# Designing a nanobody against GrpE

Our target is the nucleotide exchange factor GrpE from Nitrososphaeria.

Target sequence: MTYEDLIHDSITFFENAQKRTMEKIEQTERESTKLQLNKELEAFEHLKGYWNQEKLRLELNKKYSSS

Starting nanobody, numbered sequentially along the chain: EVQLVESGGGLVQPGGSLRLSCAASGRTDSIEAMGWFRQAPGKGRELVASILSFSDFGYYPDSVEGRFTISRDNAKRMVYLQMNSLRAEDTAVYYCAAYTPDEGGGAYIYWGQGTQVTVSS

The predicted pose of the binder on its target:
């Protein structure tokens, strides 16, 4: 498993967490619970953002190192 | 700045249990999420559990779902990983990680030093 695999797997992990959270939102009627779950979606987007930045950093490093 | 120290690793038989602990210090109020990663010999590091600092619900990959449970105690600045029904393939160095906010819309990650878990007859 490479660092690229870790990046990919971590992005997928937080995408799956967001999917489960969206399913919970669809199943609840209580607005305060929906508000909490939407905050969780935002936090997962943040965490996914870390790994997306790492993905970009590696892509740029490969591009310049090949040159 | 956040410092993380793992403990609780050791040698255990297949089917056994271990509880890992991670003590956080420094600017822990900025931590958005905690997680556990592991790295088996000759393999890459992989994520095995994550929990948001404001939620009691943990998230796991399929390989450990139902066997591992992450939990937090914000007052003590601790995160735990309860590992049950351990298998030889769970043998690895386990690392605690903390995500903190970044102005660019992402997060920074801080790592602990790791604690060894060995599952062997």
């Amino acid at each position: 498993m490479t660092y690229e695999d870790l990046i990919h797997d971590s992005i997928t992990f937080f995408e799956n967490a967001q999917k489960r959270t969206m399913e919970k939102i669809e199943q609840t009627e209580r607005e305060s619970t929906k508000l909490q779950l939407n905050k969780e979606l935002e936090a997962f987007e943040h965490l996914k953002g870390y790994w997306n930045q790492e993905k970009l950093r590696l892509e740029l490093n490969k591009k310049y190192s090949s040159s | 700045e956040v410092q993380l120290v793992e403990s609780g690793g050791g040698l255990v038989q297949p089917g056994g249990s271990l509880r890992l602990s991670c003590a956080a210090s420094g600017r822990t109020d900025s931590i958005e999420a905690m997680g556990w990663f592991r790295q088996a010999p000759g393999k890459g590091r992989e994520l095995v559990a994550s929990i948001l600092s404001f939620s009691d619900f943990g998230y796991y990959p399929d390989s450990v779902e139902g066997r591992f449970t992450i939990s937090r105690d914000n007052a003590k600045r601790m995160v735990y990983l309860q590992m049950n029904s351990l298998r030889a393939e769970d043998t690895a160095v386990y690392y605690c990680a903390a995500y903190t906010p970044d102005e660019g819309g992402g997060a920074y990650i801080y790592w602990g030093q790791g604690t060894q878990v060995t599952v062997s007859s």

Every structure and binding outcome here is a computational prediction, and none has been measured.

## Tyr108Ile

Here's the takeaway for Tyr108Ile: predicted binding holds steady. This position in the binder's CDR3 loop only grazes the target's Tyr50, whether it carries a ring or a branched chain. The template, our best design so far, remains the starting nanobody.

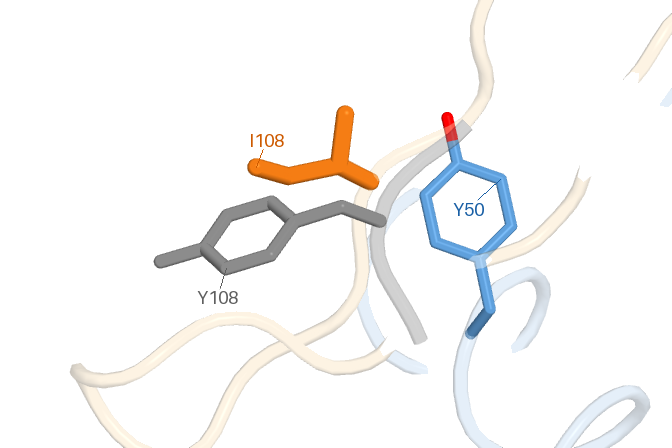
Tyr108Ile beside target Tyr50, with the old side chain in gray, the new one in orange and the target residue in blue. Throughout, dashed lines are the polar contacts of just the one model drawn; a bond that most other predictions lack is treated as absent in the text.

## Phe54Leu

As for Phe54Leu, the binder ends up binding worse in the prediction. In CDR2, Phe54 lies against the target's Gln36, Lys39, Glu40 and Ala43. Leucine makes a backbone hydrogen bond to Gln36, but its packing shrinks to Lys39 and Glu40, and binder Ser50 loses touch with target Phe14. The broad ring probably covers this stretch of helix better, so we keep it.

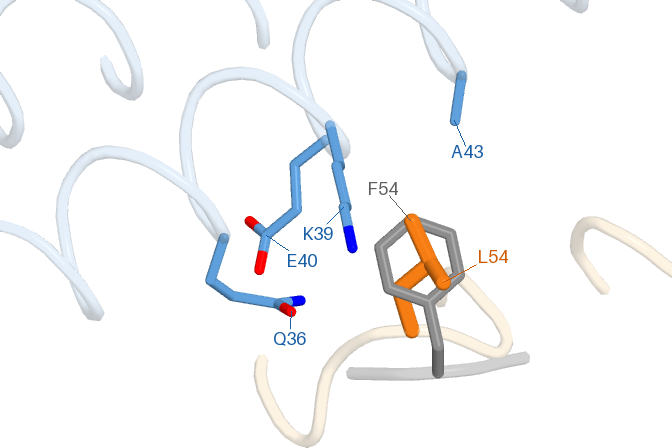
Phe54Leu with target Gln36, Lys39, Glu40 and Ala43.

## Leu52Lys

Under Leu52Lys, the computed affinity moves sharply downward. Leu52, also in CDR2, nestles among the target's Glu40, Ala43 and Phe44. The variant cannot be placed reliably on the target, so we don't know its contacts. A plausible cost is burying a charge on a largely nonpolar patch. Leucine stays.

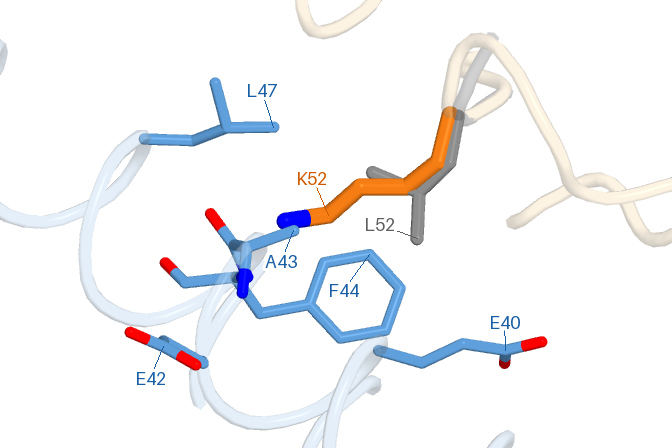
Leu52Lys laid onto the template's pose, near target Glu40, Ala43, Phe44 and Leu47.

## Leu52Tyr

Leu52Tyr leaves the nanobody a far weaker binder, by prediction. Again, no trustworthy arrangement emerges to compare with leucine's fit against target Glu40, Ala43 and Phe44. Tyrosine is neutral, so charge alone cannot explain both results. Both replacements are longer and more polar, which suggests a snug hydrophobic site. We keep leucine.

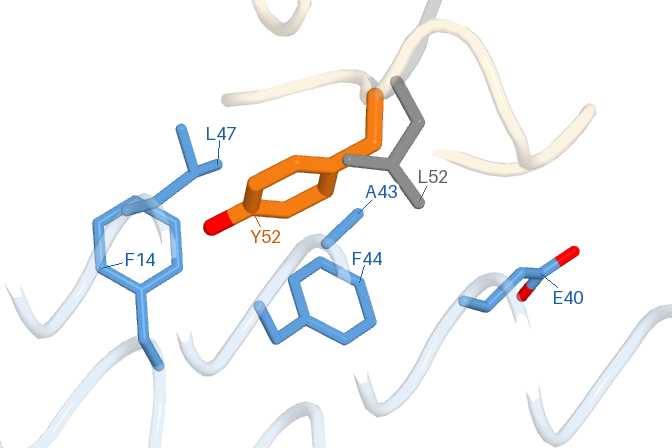
Leu52Tyr laid onto the template's pose, near target Phe14, Glu40, Ala43, Phe44 and Leu47.

## Tyr108Phe

Relative to the template, Tyr108Phe seems to leave modelled complex formation unaffected. With or without its hydroxyl, the ring just brushes target Tyr50. Together with the isoleucine variant, this suggests a tolerant position at the rim. The template is unchanged.

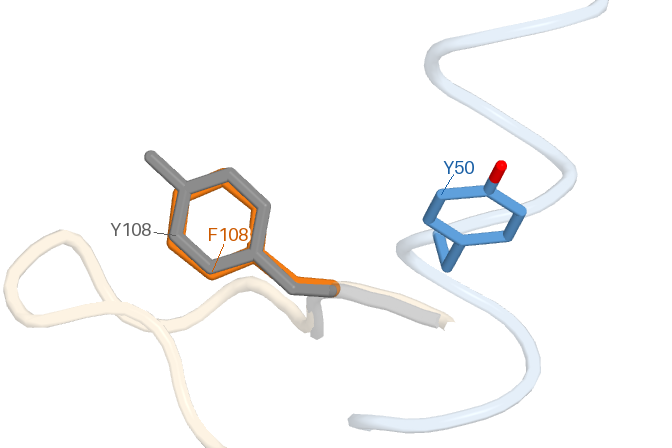
Tyr108Phe next to target Tyr50.

## Ser50Gly

The takeaway for Ser50Gly is that predicted binding deteriorates. This CDR2 serine rests against the target's Phe13 and Phe14. Glycine makes no lasting contact, and binder Tyr99 also loses its contact with Phe14. Even a small side chain apparently fills useful space beside those rings, so serine stays.

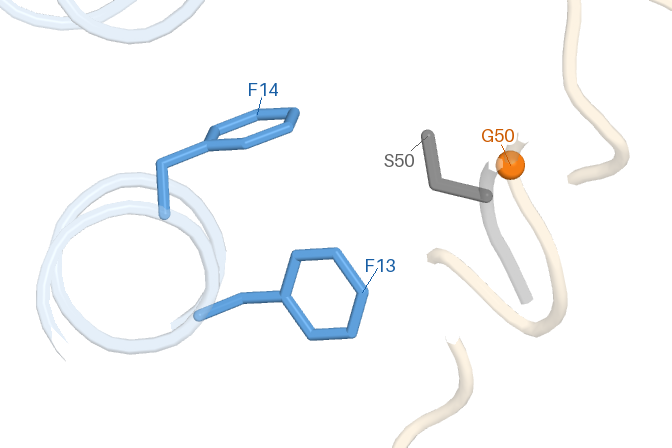
Ser50Gly beside target Phe13 and Phe14.

## Phe57Thr

With Phe57Thr, the binder is predicted to end up binding better. Phe57 in CDR2 only skims target Lys24, and threonine has no persistent target contact, so the contacts don't explain the gain. A small polar residue may simply suit this part of the loop. This variant becomes the template.

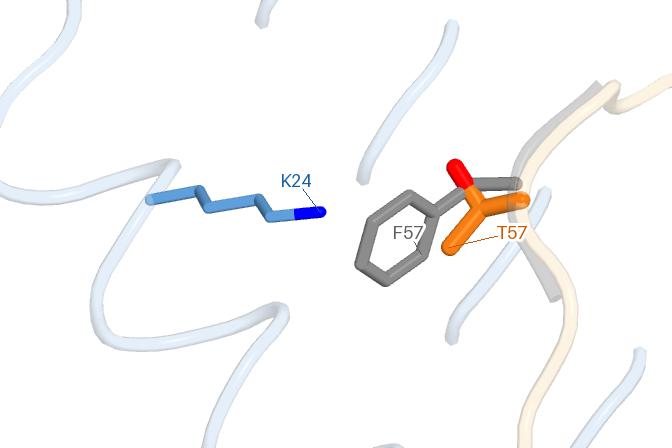
Phe57Thr near target Lys24.

## Phe54Val

Under Phe54Val, the expected affinity moves downward. Valine has a backbone hydrogen bond to target Gln36, but gives up the ring's packing against Gln36, Lys39, Glu40 and Ala43. Elsewhere, binder Ser55 settles against target Glu40, while binder Ser50 loses target Phe14. Valine is probably too short to span the surface, and we retain phenylalanine.

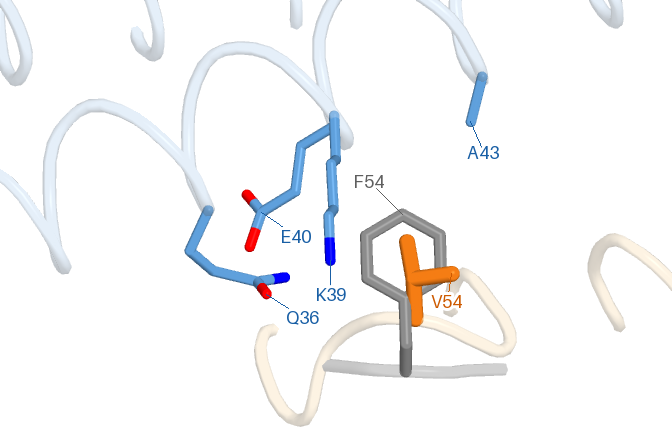
Phe54Val with target Gln36, Lys39, Glu40 and Ala43.

## Ala107Trp

Ala107Trp leaves us with an equally good binder in the prediction. The CDR3 alanine lightly touches the target's His46, Tyr50 and Gln53, whereas tryptophan leans on His46. Binder Tyr59 gains a hydrogen bond to target Thr21, and binder Glu46 loses contact with target Met1. The added bulk brings no evident net benefit, so it isn't carried forward.

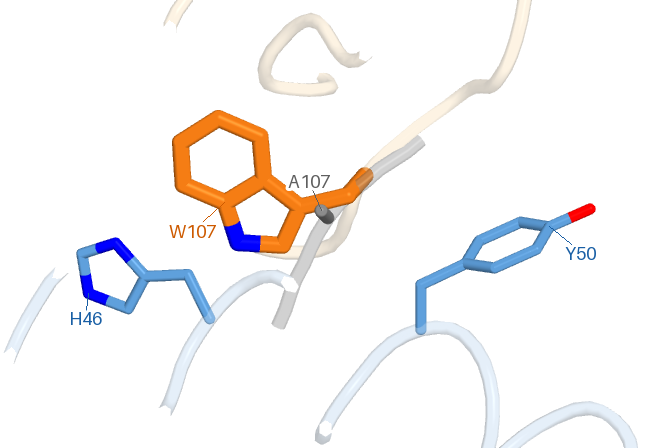
Ala107Trp beside target His46 and Tyr50.

## Glu32Gln

Compared with the template, Glu32Gln seems to make no difference to predicted complex formation. In CDR1, Glu32 lies against target Ala43 and His46 and hydrogen-bonds to the histidine. Glutamine keeps the hydrogen bond but not the packing. The negative charge therefore looks dispensable, though the template stays as it is.

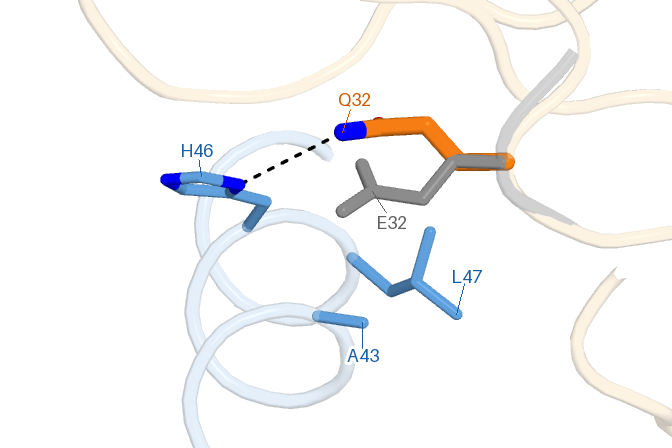
Glu32Gln with target Ala43, His46 and Leu47.

## Ser55Gly

Here's the takeaway for Ser55Gly: computed binding weakens. In this comparison, both residues make only glancing contact from CDR2 to target Glu40. The losses appear elsewhere, between binder Ser50 and target Phe14 and between binder Tyr59 and target Arg20. Glycine's flexibility may unsettle the loop. We keep serine.

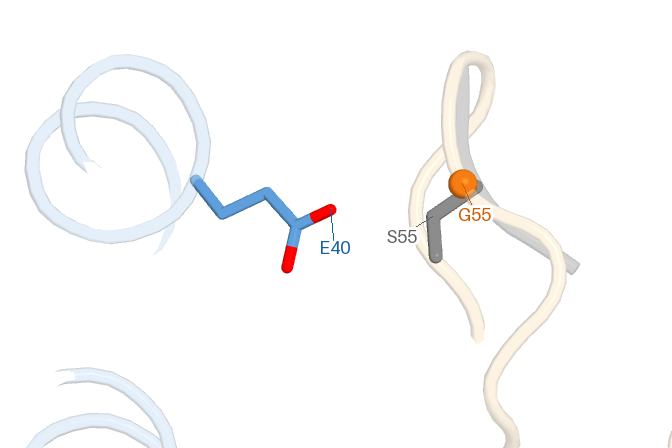
Ser55Gly near target Glu40.

## Ile109Leu

As for Ile109Leu, the modelled nanobody ends up binding better. Isoleucine in CDR3 sits against target Tyr50, while leucine reaches both Tyr50 and Trp51. The two are equal in size, so shifting the branch point may improve the fit against these rings. Leu109 joins Thr57 in the template.

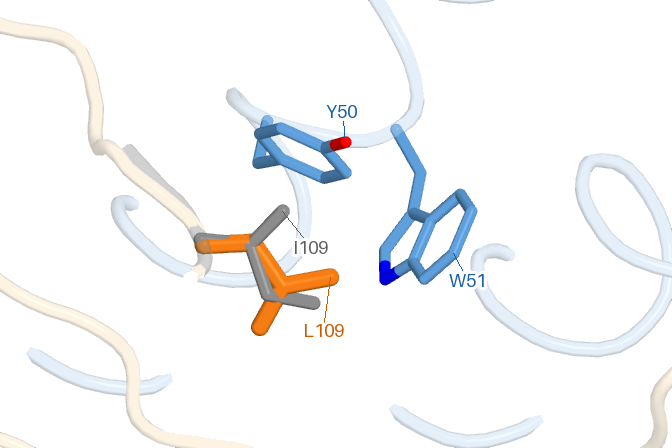
Ile109Leu beside target Tyr50 and Trp51.

## Phe54Trp

Under Phe54Trp, the predicted affinity falls. Phenylalanine spans target Gln36, Lys39, Glu40 and Ala43, with a backbone hydrogen bond to Gln36. Tryptophan retains only the Ala43 contact. Since both smaller and larger replacements do worse, shape probably matters more here than hydrophobic bulk. Phe54 stays.

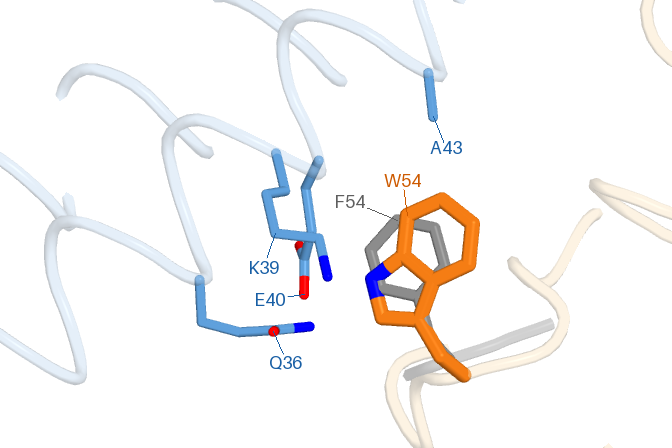
Phe54Trp with target Gln36, Lys39, Glu40 and Ala43.

## Glu32Leu

Glu32Leu leaves the nanobody a stronger binder, as computed. In this template, glutamate contacts target His46 and Leu47 and hydrogen-bonds to His46. Leucine gives up that bond but fits against Ala43, His46 and Leu47, while the backbones of binder Gly105 and Gly106 gain hydrogen bonds to His46.

One reading is that a nonpolar side chain suits this patch, and CDR3 takes over as the histidine's polar partner. We carry Leu32 forward alongside Thr57 and Leu109.

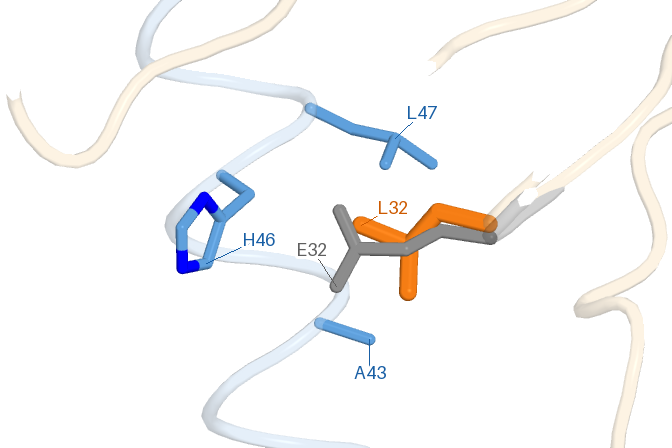
Glu32Leu among target Ala43, His46 and Leu47.

## Asp102Glu

Relative to the new template, Asp102Glu seems to leave computed complex formation unaffected. The CDR3 aspartate hardly reaches target His46 and Gln53. The longer glutamate hydrogen-bonds to Gln53, but binder Gly105 loses its backbone bond to target His46. These changes may offset each other, and aspartate stays.

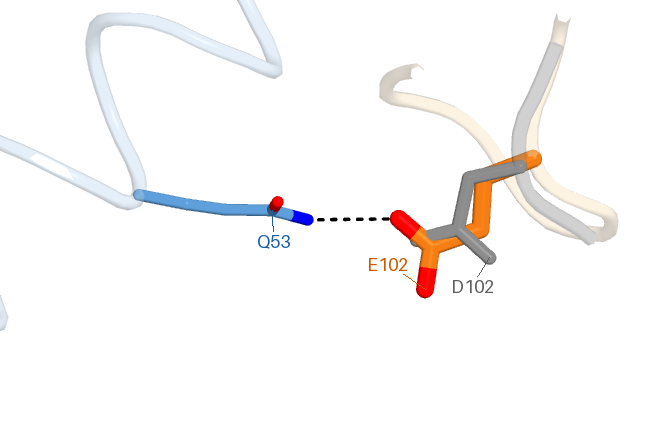
Asp102Glu beside target Gln53.

## Gly105Glu

For Gly105Glu, the takeaway is that modelled binding holds steady. Glycine's backbone hydrogen bond to target His46 gives way to faint contacts with Glu45, His46 and Gly49. That particular bond may therefore contribute little by itself. The template keeps glycine.

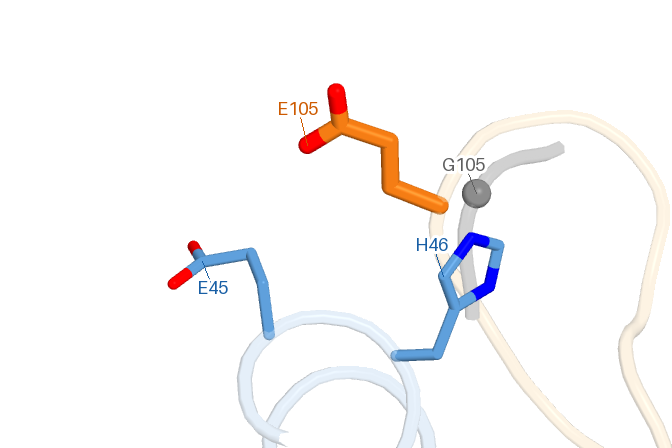
Gly105Glu near target Glu45 and His46.

## Leu109Ile

As for Leu109Ile, the binder is expected to bind about as well as before. Returning to isoleucine keeps the contact with target Tyr50 and drops the one with Trp51. That tempers our earlier explanation: leucine's advantage may be modest, or may matter less now that Leu32 is present. We retain Leu109.

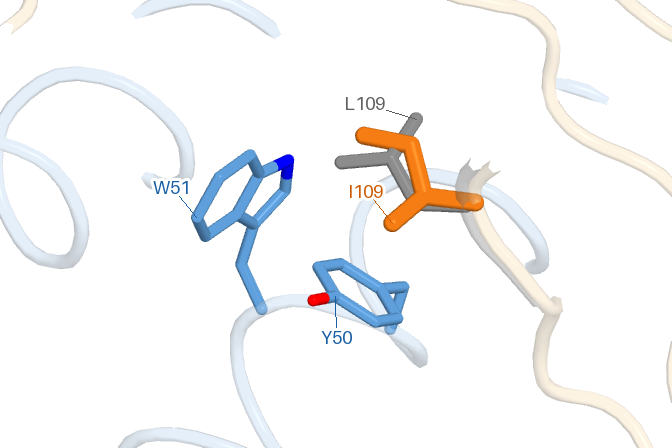
Leu109Ile with target Tyr50 and Trp51.

## Leu32Tyr

Under Leu32Tyr, the modelled affinity moves downward. Tyrosine meets the same target residues as leucine: Ala43, His46 and Leu47. Farther away, binder Pro61 gains contact with target Phe13, but binder Phe54 and Tyr99 lose their packing against target Gln36 and Phe14, respectively. The backbone bond from binder Gly105 to target His46 also disappears. The larger ring may nudge the whole interface out of position, so leucine stays.

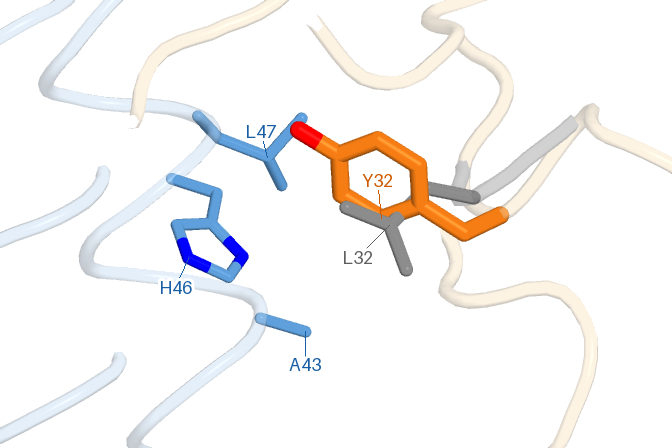
Leu32Tyr among target Ala43, His46 and Leu47.

## Asp102Gln

Asp102Gln leaves the nanobody an equally good binder, by prediction. Glutamine replaces aspartate's light contacts to target His46 and Gln53 with a hydrogen bond to Gln53, while binder Gly105 again loses its bond to His46. Glutamate makes the same trade, so charge appears unimportant here. The template is unchanged.

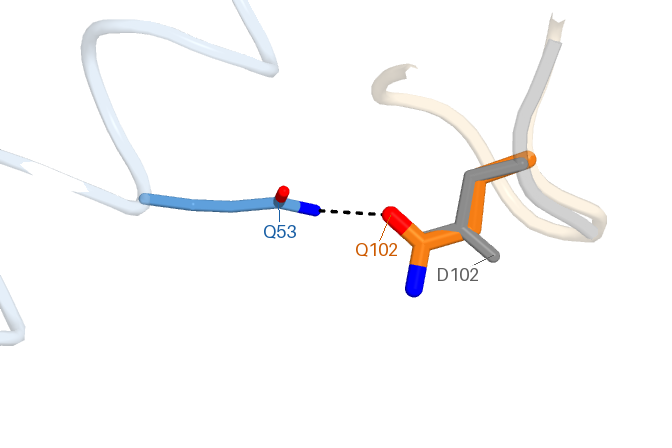
Asp102Gln next to target Gln53.

## Glu32Leu, Phe57Thr and Ile109Leu together

The best design carries these three swaps. It is predicted to bind far better than the starting nanobody, and its interface is modelled with confidence.

Final sequence: EVQLVESGGGLVQPGGSLRLSCAASGRTDSILAMGWFRQAPGKGRELVASILSFSDTGYYPDSVEGRFTISRDNAKRMVYLQMNSLRAEDTAVYYCAAYTPDEGGGAYLYWGQGTQVTVSS

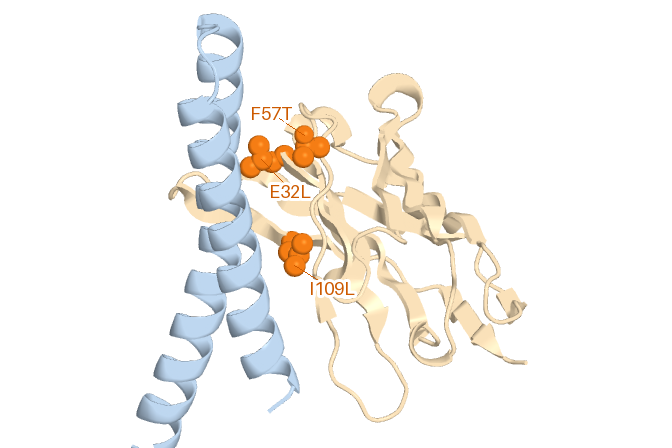
The whole final complex, with the target in pale blue, the binder in pale orange and the side chains from Glu32Leu, Phe57Thr and Ile109Leu as orange spheres.

So what does this target want? The predictions favor close, mostly nonpolar packing along its helical surface. In the binder's framework, Phe37 meets target Leu6 and Trp51, and Leu47 meets target Phe13 and Phe14. Binder Tyr59 covers target Phe13, Ala17 and Phe44, while binder Tyr99 contacts target Phe14 and Leu47 and hydrogen-bonds to Trp51. No variant changes these positions, so we infer their importance from contacts alone.

Among the binder positions we do vary, the predictions favor leucine at 52 against target Ala43 and Phe44, phenylalanine at 54 along the helix from Gln36 to Ala43, and leucine at 32 beside target His46 and Leu47. They also favor serine at 50 and 55, threonine over phenylalanine at 57 and, less firmly, leucine at 109. The swaps tried at 102, 105, 107 and 108 make little difference.

Above all, the predictions argue against lysine or tyrosine at 52. They also disfavor shrinking or enlarging Phe54, putting tyrosine at 32, and trimming Ser50 or Ser55 down to glycine.